A tyrosine on the first helix of KhpA, an RNA-binding protein from the Microgenomates group, sits beside a leucine-rich patch with charged residues at its rim. This surface is the target for a helical minibinder of 89 residues. All structures and outcomes here are computed predictions, and none is an experimental measurement.

Target sequence: MLNLTKYLVSNLVDHPESVLVTENIDESNTHLISITVDPVDMGKVIGKGGKIINAIRELVKVKAIKQGLRVRVMLTDQNQTDSSFPSAPPATLPENE

Starting binder: SSIVAAFLILAEVFSEKREKMVEAAKSKEEKAELAEKFLEQIQEQAEFFLQMDFGPGPDGEELQKKAKNYFKKELEAFREIIAKAKKSQ

Computed backbone of the complex, before any changes:
Amino acid sequence: MLNLTKYLVSNLVDHPESVLVTENIDESNTHLISITVDPVDMGKVIGKGGKIINAIRELVKVKAIKQGLRVRVMLTDQNQTDSSFPSAPPATLPENE
Amino acid sequence: SSIVAAFLILAEVFSEKREKMVEAAKSKEEKAELAEKFLEQIQEQAEFFLQMDFGPGPDGEELQKKAKNYFKKELEAFREIIAKAKKSQ
């Protein structure tokens, strides 16, 4: 799953050197795939109406099902808060709201 | 099939990105250099996708057929760019 996700995202962006893909397992035994890109590339990964990020999710989901795994793919801001206002102190929510 | 649609969406973006870079090239020599780079990229993409197991059945078979045809056409286009540059010597 990491290799597929990293490959797809790296081929979509202008700054492939800034692409970071990590995998963590949550309490529900779901594999969380987190994608981080240069802020200028966020729109390229999302696409109009989320079309591109949804296409990535579809391919990754099929591969996860083949491996008998549950997966969730999310696109992570580089700790920018311009799209939302966090109500908690930064030390409480490192993902930054 | 949703996986074929997902592939085609992403393949179109890859193609558009390569086309934009070729259009931005300032010289015939730079275009040929990019086309050689893109041949390698397209071959790598083809190997990556065609080795993937998206499961048995008609969706996986359709994906492989569509991907193979897509990459064949992309390779042919960029080989033509390179051949054209060589004829100018």
């Amino acid at each position: 799953m990491l290799n597929l996700t990293k490959y797809l995202v790296s081929n979509l962006v202008d700054h492939p050197e800034s692409v970071l893909v990590t995998e963590n397992i949550d309490e529900s035994n779901t594999h969380l795939i987190s994608i981080t890109v240069d802020p200028v590339d966020m729109g390229k990964v999302i696409g109009k109406g989320g079309k591109i990020i949804n296409a990535i999710r579809e391919l990754v989901k099929v591969k996860a099902i083949k491996q008998g795994l549950r997966v969730r793919v999310m696109l992570t801001d580089q700790n920018q808060t311009d799209s939302s206002f966090p109500s908690a102190p930064p030390a409480t929510l490192p993902e930054n709201e | 099939s949703s996986i074929v649609a997902a592939f085609l969406i992403l393949a179109e973006v890859f193609s558009e990105k390569r086309e934009k870079m070729v259009e931005a090239a300032k010289s015939k020599e730079e275009k040929a250099e990019l086309a050689e780079k893109f041949l390698e990229q397209i071959q790598e993409q083809a190997e990556f996708f065609l080795q993937m197991d998206f499961g048995p059945g008609p969706d996986g078979e359709e994906l492989q057929k569509k991907a193979k045809n897509y990459f064949k056409k992309e390779l042919e286009a960029f080989r033509e760019i390179i051949a054209k540059a060589k004829k100018s010597q």

At the start, the binder's first helix lays I3, A6, I9, L10, V13 and F14 across the patch. Its second helix brings Q45 and F48 to the tyrosine, target Y7, and the following loop reaches target L4, V62 and K66.

Q: What happens when the starting binder takes I3→L and R18→M, both in its first helix?

A: The design ranks lower. Binder L3 keeps the contact with target V62 and adds L59, while position 18 has no steady contact either way. However, binder S2 loses its hydrogen bond to target E58, and the Q45 backbone its bond to target Y7, which may outweigh the new packing.

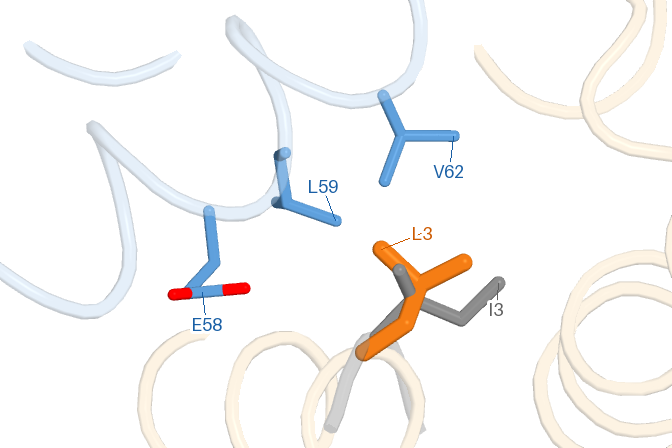
Binder I3→L beside target E58, L59 and V62, with the old side chain gray, the new one orange and target residues blue. Only one of the repeated predictions is pictured each time, with dashes for its possible hydrogen bonds; the description keeps to bonds found in a majority of the models.

Q: How does the binder respond to F7→M and F14→V in the same helix?

A: Predicted binding is far weaker, and the binder can no longer be placed reliably. Its F7 only grazes target L59 in the starting design, whereas F14 rests on target N11 and L12. Removing that second ring is a plausible cause, though the mutations are not tested separately.

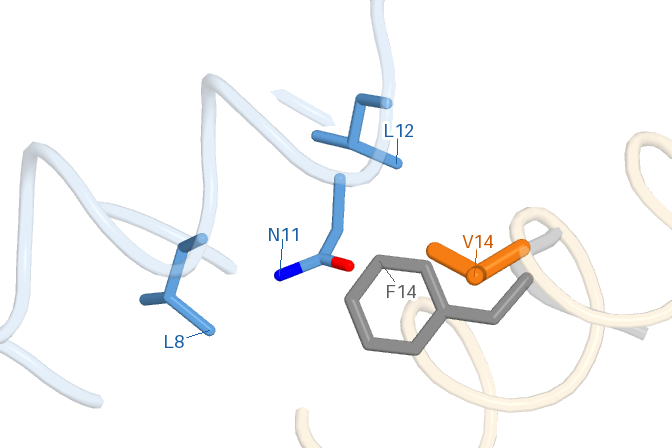
Binder F14→V near target L8, N11 and L12.

Q: What about K17→V alone, further along the first helix?

A: This mutation is expected to reduce affinity. Binder K17 donates a hydrogen bond to the backbone of target V13. Valine's short side chain has no donor and only brushes target N11 and L12, so the missing bond probably matters.

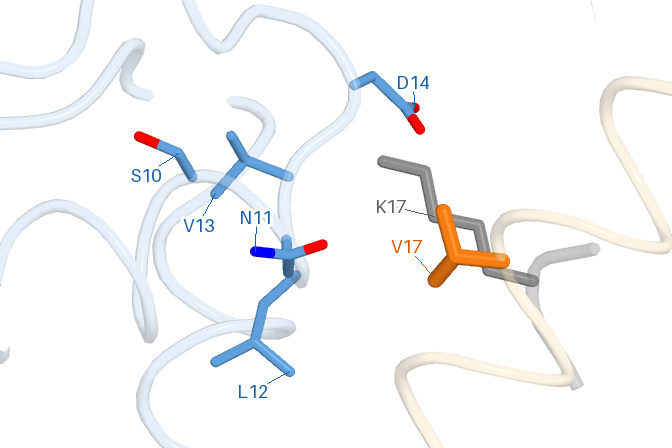
Binder K17→V beside target residues S10 to D14.

Q: What follows from F48→W in the second helix, with F54→R in the loop?

A: A predicted loss. Binder F48 lies against target L4 and Y7, but the bulkier tryptophan merely skims target N3. Arginine at 54 gives up target V62 and hardly reaches K66. Both positions shed nonpolar packing, and either could be responsible.

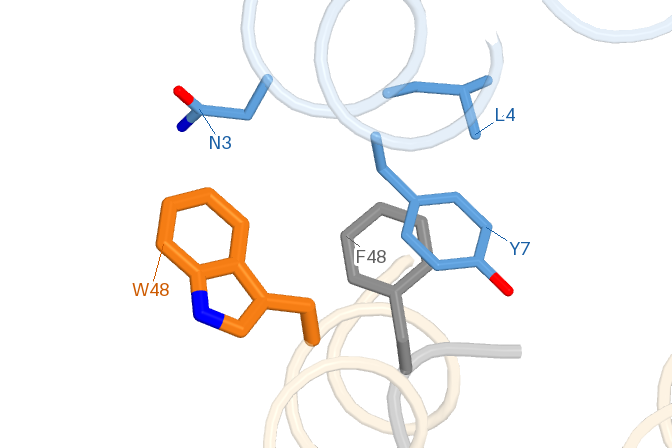
Binder F48→W near target N3, L4 and Y7.

Q: Back in the first helix, how does K17→M fare?

A: It ranks lower than the start, which remains the best design so far. Methionine is long enough to lie against target L12, but it forfeits the hydrogen bond to target V13. Together with the valine result, this suggests that lysine's polar tip is worth more here than nonpolar contact.

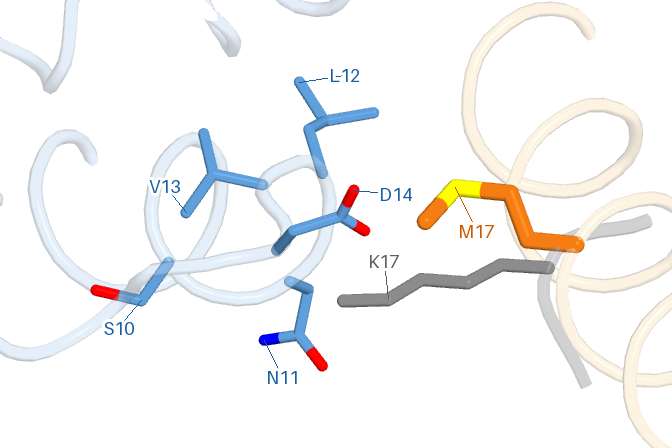
Binder K17→M beside target residues S10 to D14.

Q: Suppose Q51→N in the second helix, F54→L in the loop and E76→A in the third helix come together?

A: The design ranks higher and becomes the best design so far, so all three mutations carry forward. Leucine at 54 keeps the nonpolar contact with target V62, while positions 51 and 76 have no lasting contact before or after. Binder I9 slips off target K51. These contacts do not explain the gain.

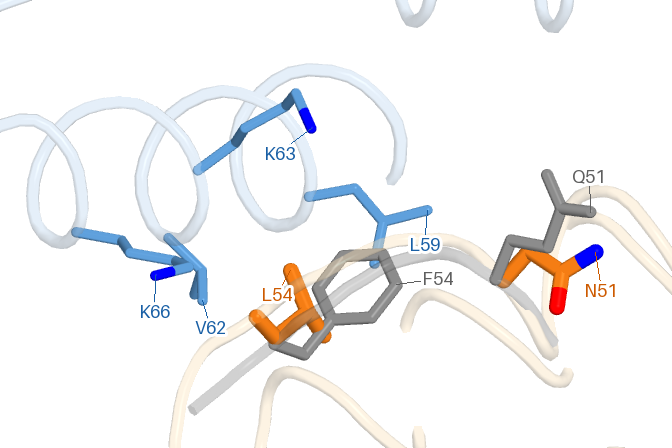
Binder F54→L and Q51→N with target L59, V62, K63 and K66.

Q: On that background, what do I9→T, K20→R and E33→K do?

A: They are predicted to be tolerated, with about the same ranking, and are not kept. In the first helix, threonine at 9 retains isoleucine's contact with target A55 and adds K51, so a small polar group seems acceptable at this edge. Binder positions 20 and 33 have no steady target contact in either form.

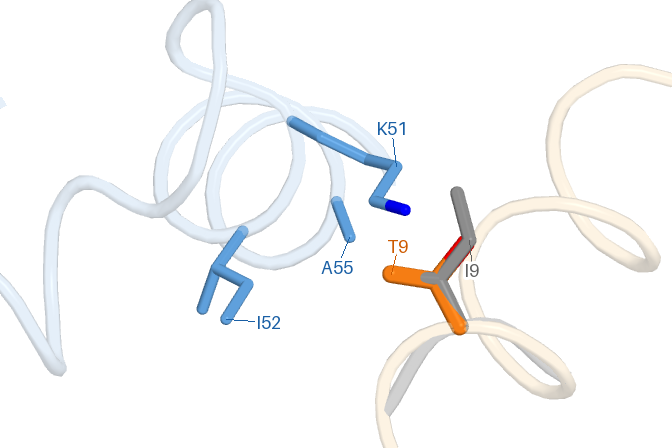
Binder I9→T beside target K51, I52 and A55.

Q: How about L10→F in the first helix and E44→V in the second?

A: The pair is predicted to be highly damaging. Binder L10 sits on target L8, L12 and A55, and phenylalanine extends this to I56 and L59. Valine at 44 settles against target Y7, which the glutamate scarcely touches, while binder V13 loses target I52. More contact need not mean a better fit: the ring may crowd the center of the patch, though its effect is not isolated.

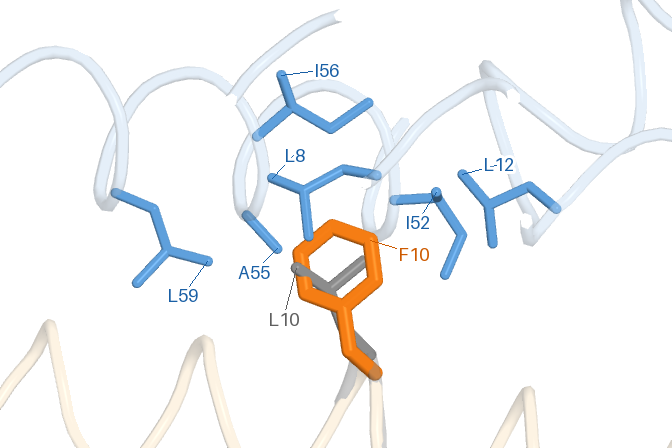
Binder L10→F among target L8, L12, I52, A55, I56 and L59.

Q: What does M52→L do in the binder's loop?

A: Predicted binding is essentially unchanged, and methionine stays. Both side chains rest on target L4, suggesting that either nonpolar shape serves. New contacts from binder I9 to target K51 and binder L54 to target K63 bring no clear benefit.

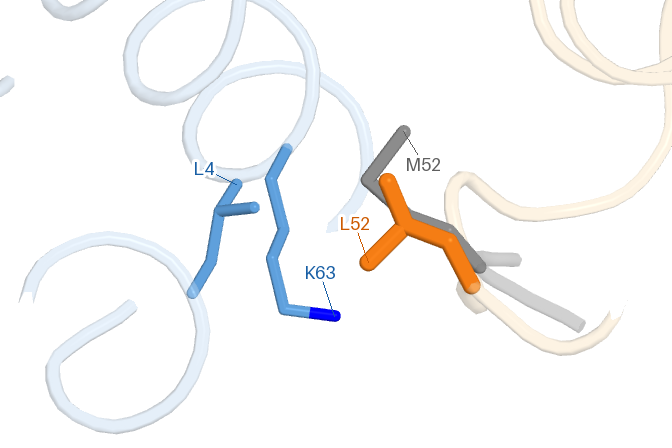
Binder M52→L with target L4 and K63.

Q: What if the first helix takes S2→K, L10→I and K17→Y?

A: Predicted binding is weaker. Lysine at 2 hardly meets target E58 despite their opposite charges, and serine's hydrogen bond is gone. Isoleucine at 10, branched closer to the backbone, keeps target A55 but loses L8 and L12. Tyrosine at 17 drops the bond to target V13. Any of these losses could contribute.

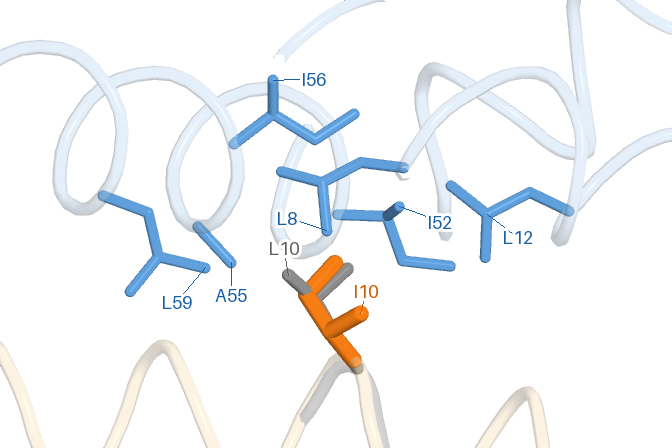
Binder L10→I among target L8, L12, I52, A55, I56 and L59.

Q: And V13→L alone, in the same helix?

A: The design ranks lower. Leucine touches target L12 and I52, just as valine does in the best design so far. The contacts give no clear reason, but the space between the two proteins may be too tight for the larger side chain.

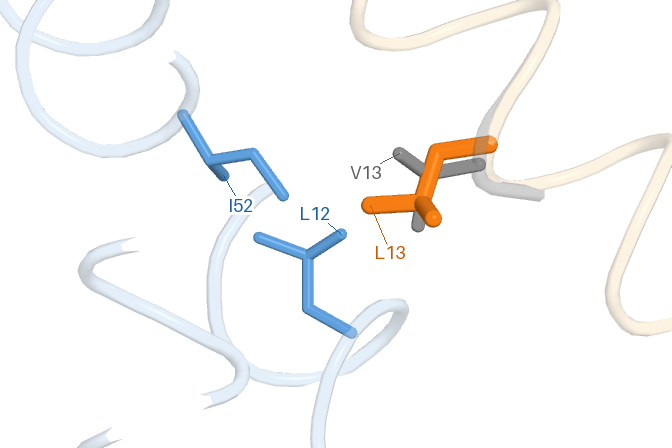
Binder V13→L beside target L12 and I52.

Q: What comes of combining I9→W, F48→Y and L54→E?

A: A large predicted loss, with no dependable placement of the binder. The original residues cover target A55, the L4 and Y7 pair, and V62, respectively. Adding bulk, a hydroxyl and a charge at three largely nonpolar contacts may be too much, but the blame cannot be divided.

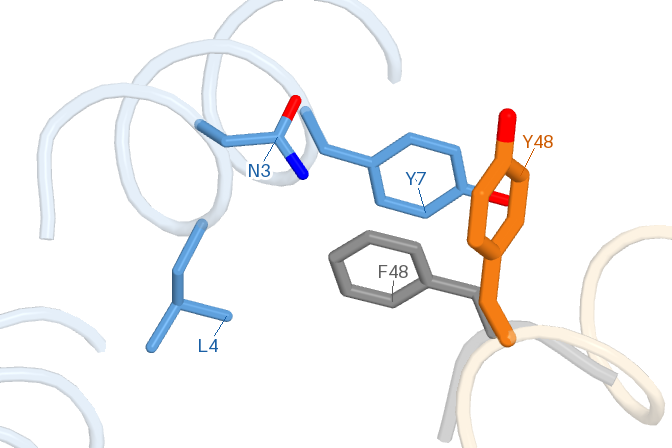
Binder F48→Y near target N3, L4 and Y7, with the variant laid onto the earlier design's pose.

Q: How do F49→V in the second helix and D53→Y in the loop turn out?

A: They are expected to reduce affinity sharply. Binder F49 reaches target L8, whereas valine finds no steady partner. Tyrosine at 53 lies on target L59 and V62 and hydrogen bonds to the L59 backbone, but aspartate's salt bridge to target K66 disappears, and binder L54 leaves V62. The new contacts apparently cannot replace the old.

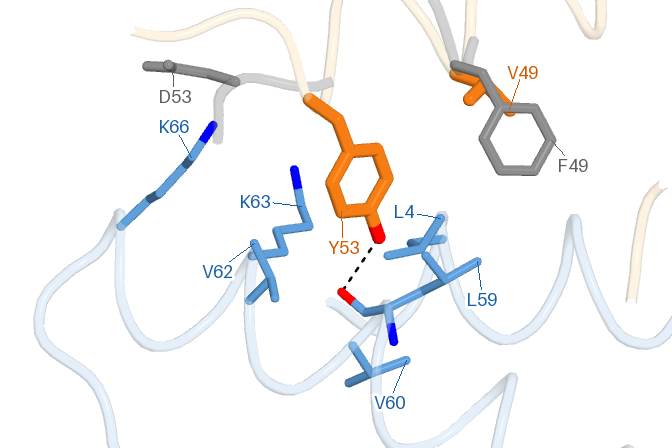
Binder D53→Y and F49→V near target L4, L59, V62 and K66, with the old binder laid onto the new pose.

Q: What about E44→F and F49→Y, both in the second helix?

A: This design ranks far lower. Phenylalanine at 44 gains packing against target Y7, but tyrosine at 49 meets target L59 instead of L8, and binder A6 loses L59. A hydroxyl may be unwelcome among these leucines, although the change at 44 could also be costly.

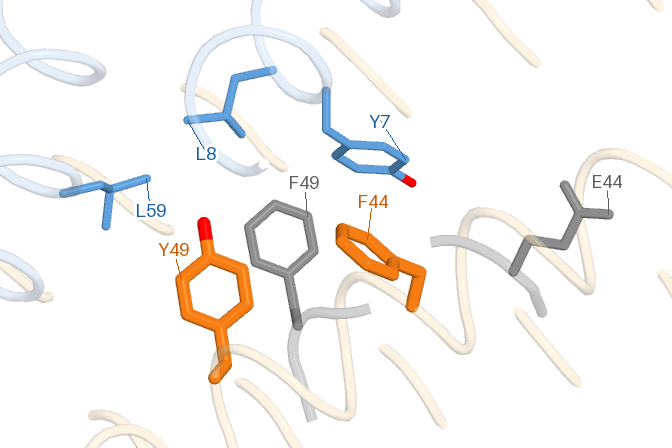
Binder F49→Y and E44→F with target Y7, L8 and L59.

Q: What happens with V13→A in the first helix and G55→P in the loop?

A: Predicted binding is stronger, and both mutations join the best design so far. Alanine only grazes valine's partners, target L12 and I52, while binder I9 gains target K51 and I52. Glycine at 55 barely reaches target K66; proline takes over target V62 from binder L54, whose backbone now hydrogen bonds to K66. Less bulk at 13 may let the helix settle, consistent with the leucine result, and proline may stiffen the loop. Neither is tested alone.

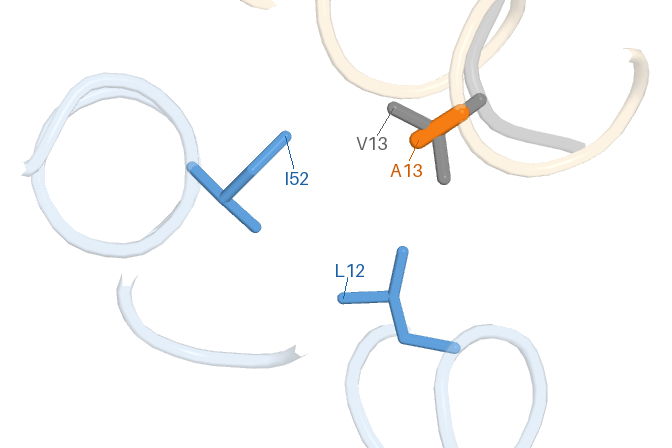
Binder V13→A beside target L12 and I52.

Q: From there, what do A6→L, I9→R and P55→F do?

A: Together they are predicted to be severely damaging. Binder A6 fits against target A55 and L59, whereas leucine meets L12, I52 and A55. Arginine at 9 keeps only target I52, and phenylalanine at 55 scarcely touches V62. Binder L10 and F49 both lose target L8, suggesting that the added bulk shifts the binder out of its seat.

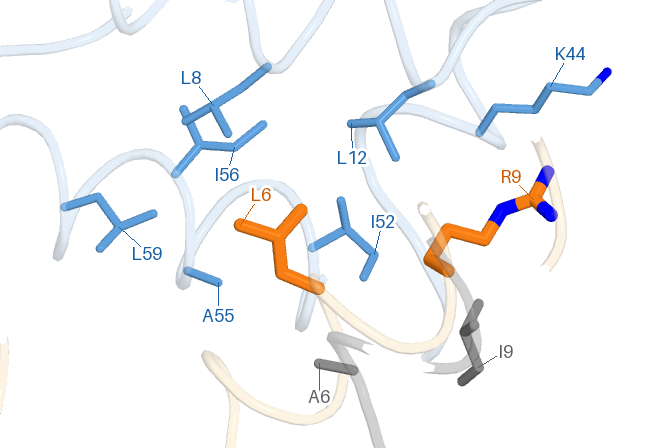
Binder A6→L and I9→R near target L12, I52, A55 and L59, with the old binder laid onto the new pose.

Q: What is the effect of Q64→K in the binder's third helix?

A: It is expected to enhance affinity, and it is kept. Neither glutamine nor lysine makes a steady contact with the target, so direct contacts do not explain the result. An effect on the binder's own fold or charge is possible.

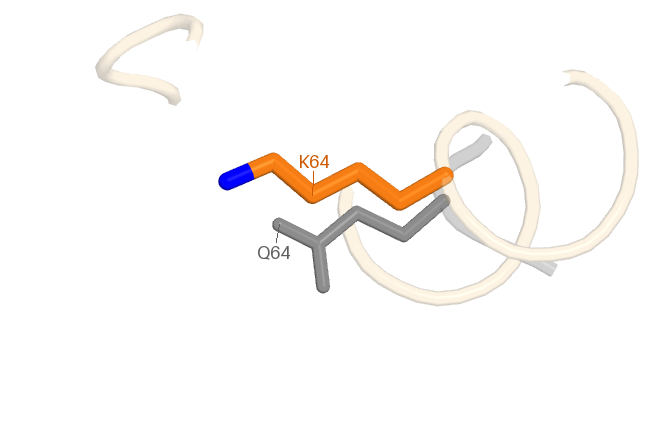
Binder Q64→K, with no target residue close enough to be drawn.

This design is the best overall and ranks far higher than the start, with a confidently predicted interface. It carries V13→A, Q51→N, F54→L, G55→P, Q64→K and E76→A.

Final binder: SSIVAAFLILAEAFSEKREKMVEAAKSKEEKAELAEKFLEQIQEQAEFFLNMDLPPGPDGEELKKKAKNYFKKELAAFREIIAKAKKSQ

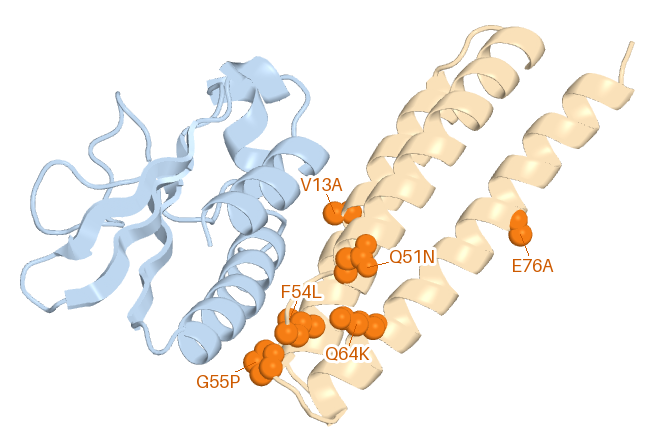
The whole final complex, with the target pale blue, the binder pale orange and the side chains that differ from the start as orange spheres.

For this target, the predictions favor a closely fitted nonpolar face. On the binder's first helix, that means I3 against target L59 and V62, a small A6, I9 at the edge, leucine at 10 over target L8, A55 and L59, a small residue at 13, and the F14 ring on target N11 and L12. On the second helix, they favor phenylalanines at 48 and 49, covering target L4, Y7 and L8. In the loop, methionine or leucine at 52 suits target L4, and proline at 55 covers V62.

Around this core, the favored design keeps polar links from binder S2 to target E58, K17 to the target V13 backbone, Q45 to target N11, and both D53 and the L54 backbone to target K66. The predictions argue against a nonpolar residue at binder position 17 or a larger one at 13. With less certainty, since those mutations come in groups, they also disfavor added bulk at 6, 9 and 10, replacing the phenylalanines at 14, 48 and 49, a charge at 54, and giving up the salt bridge at 53.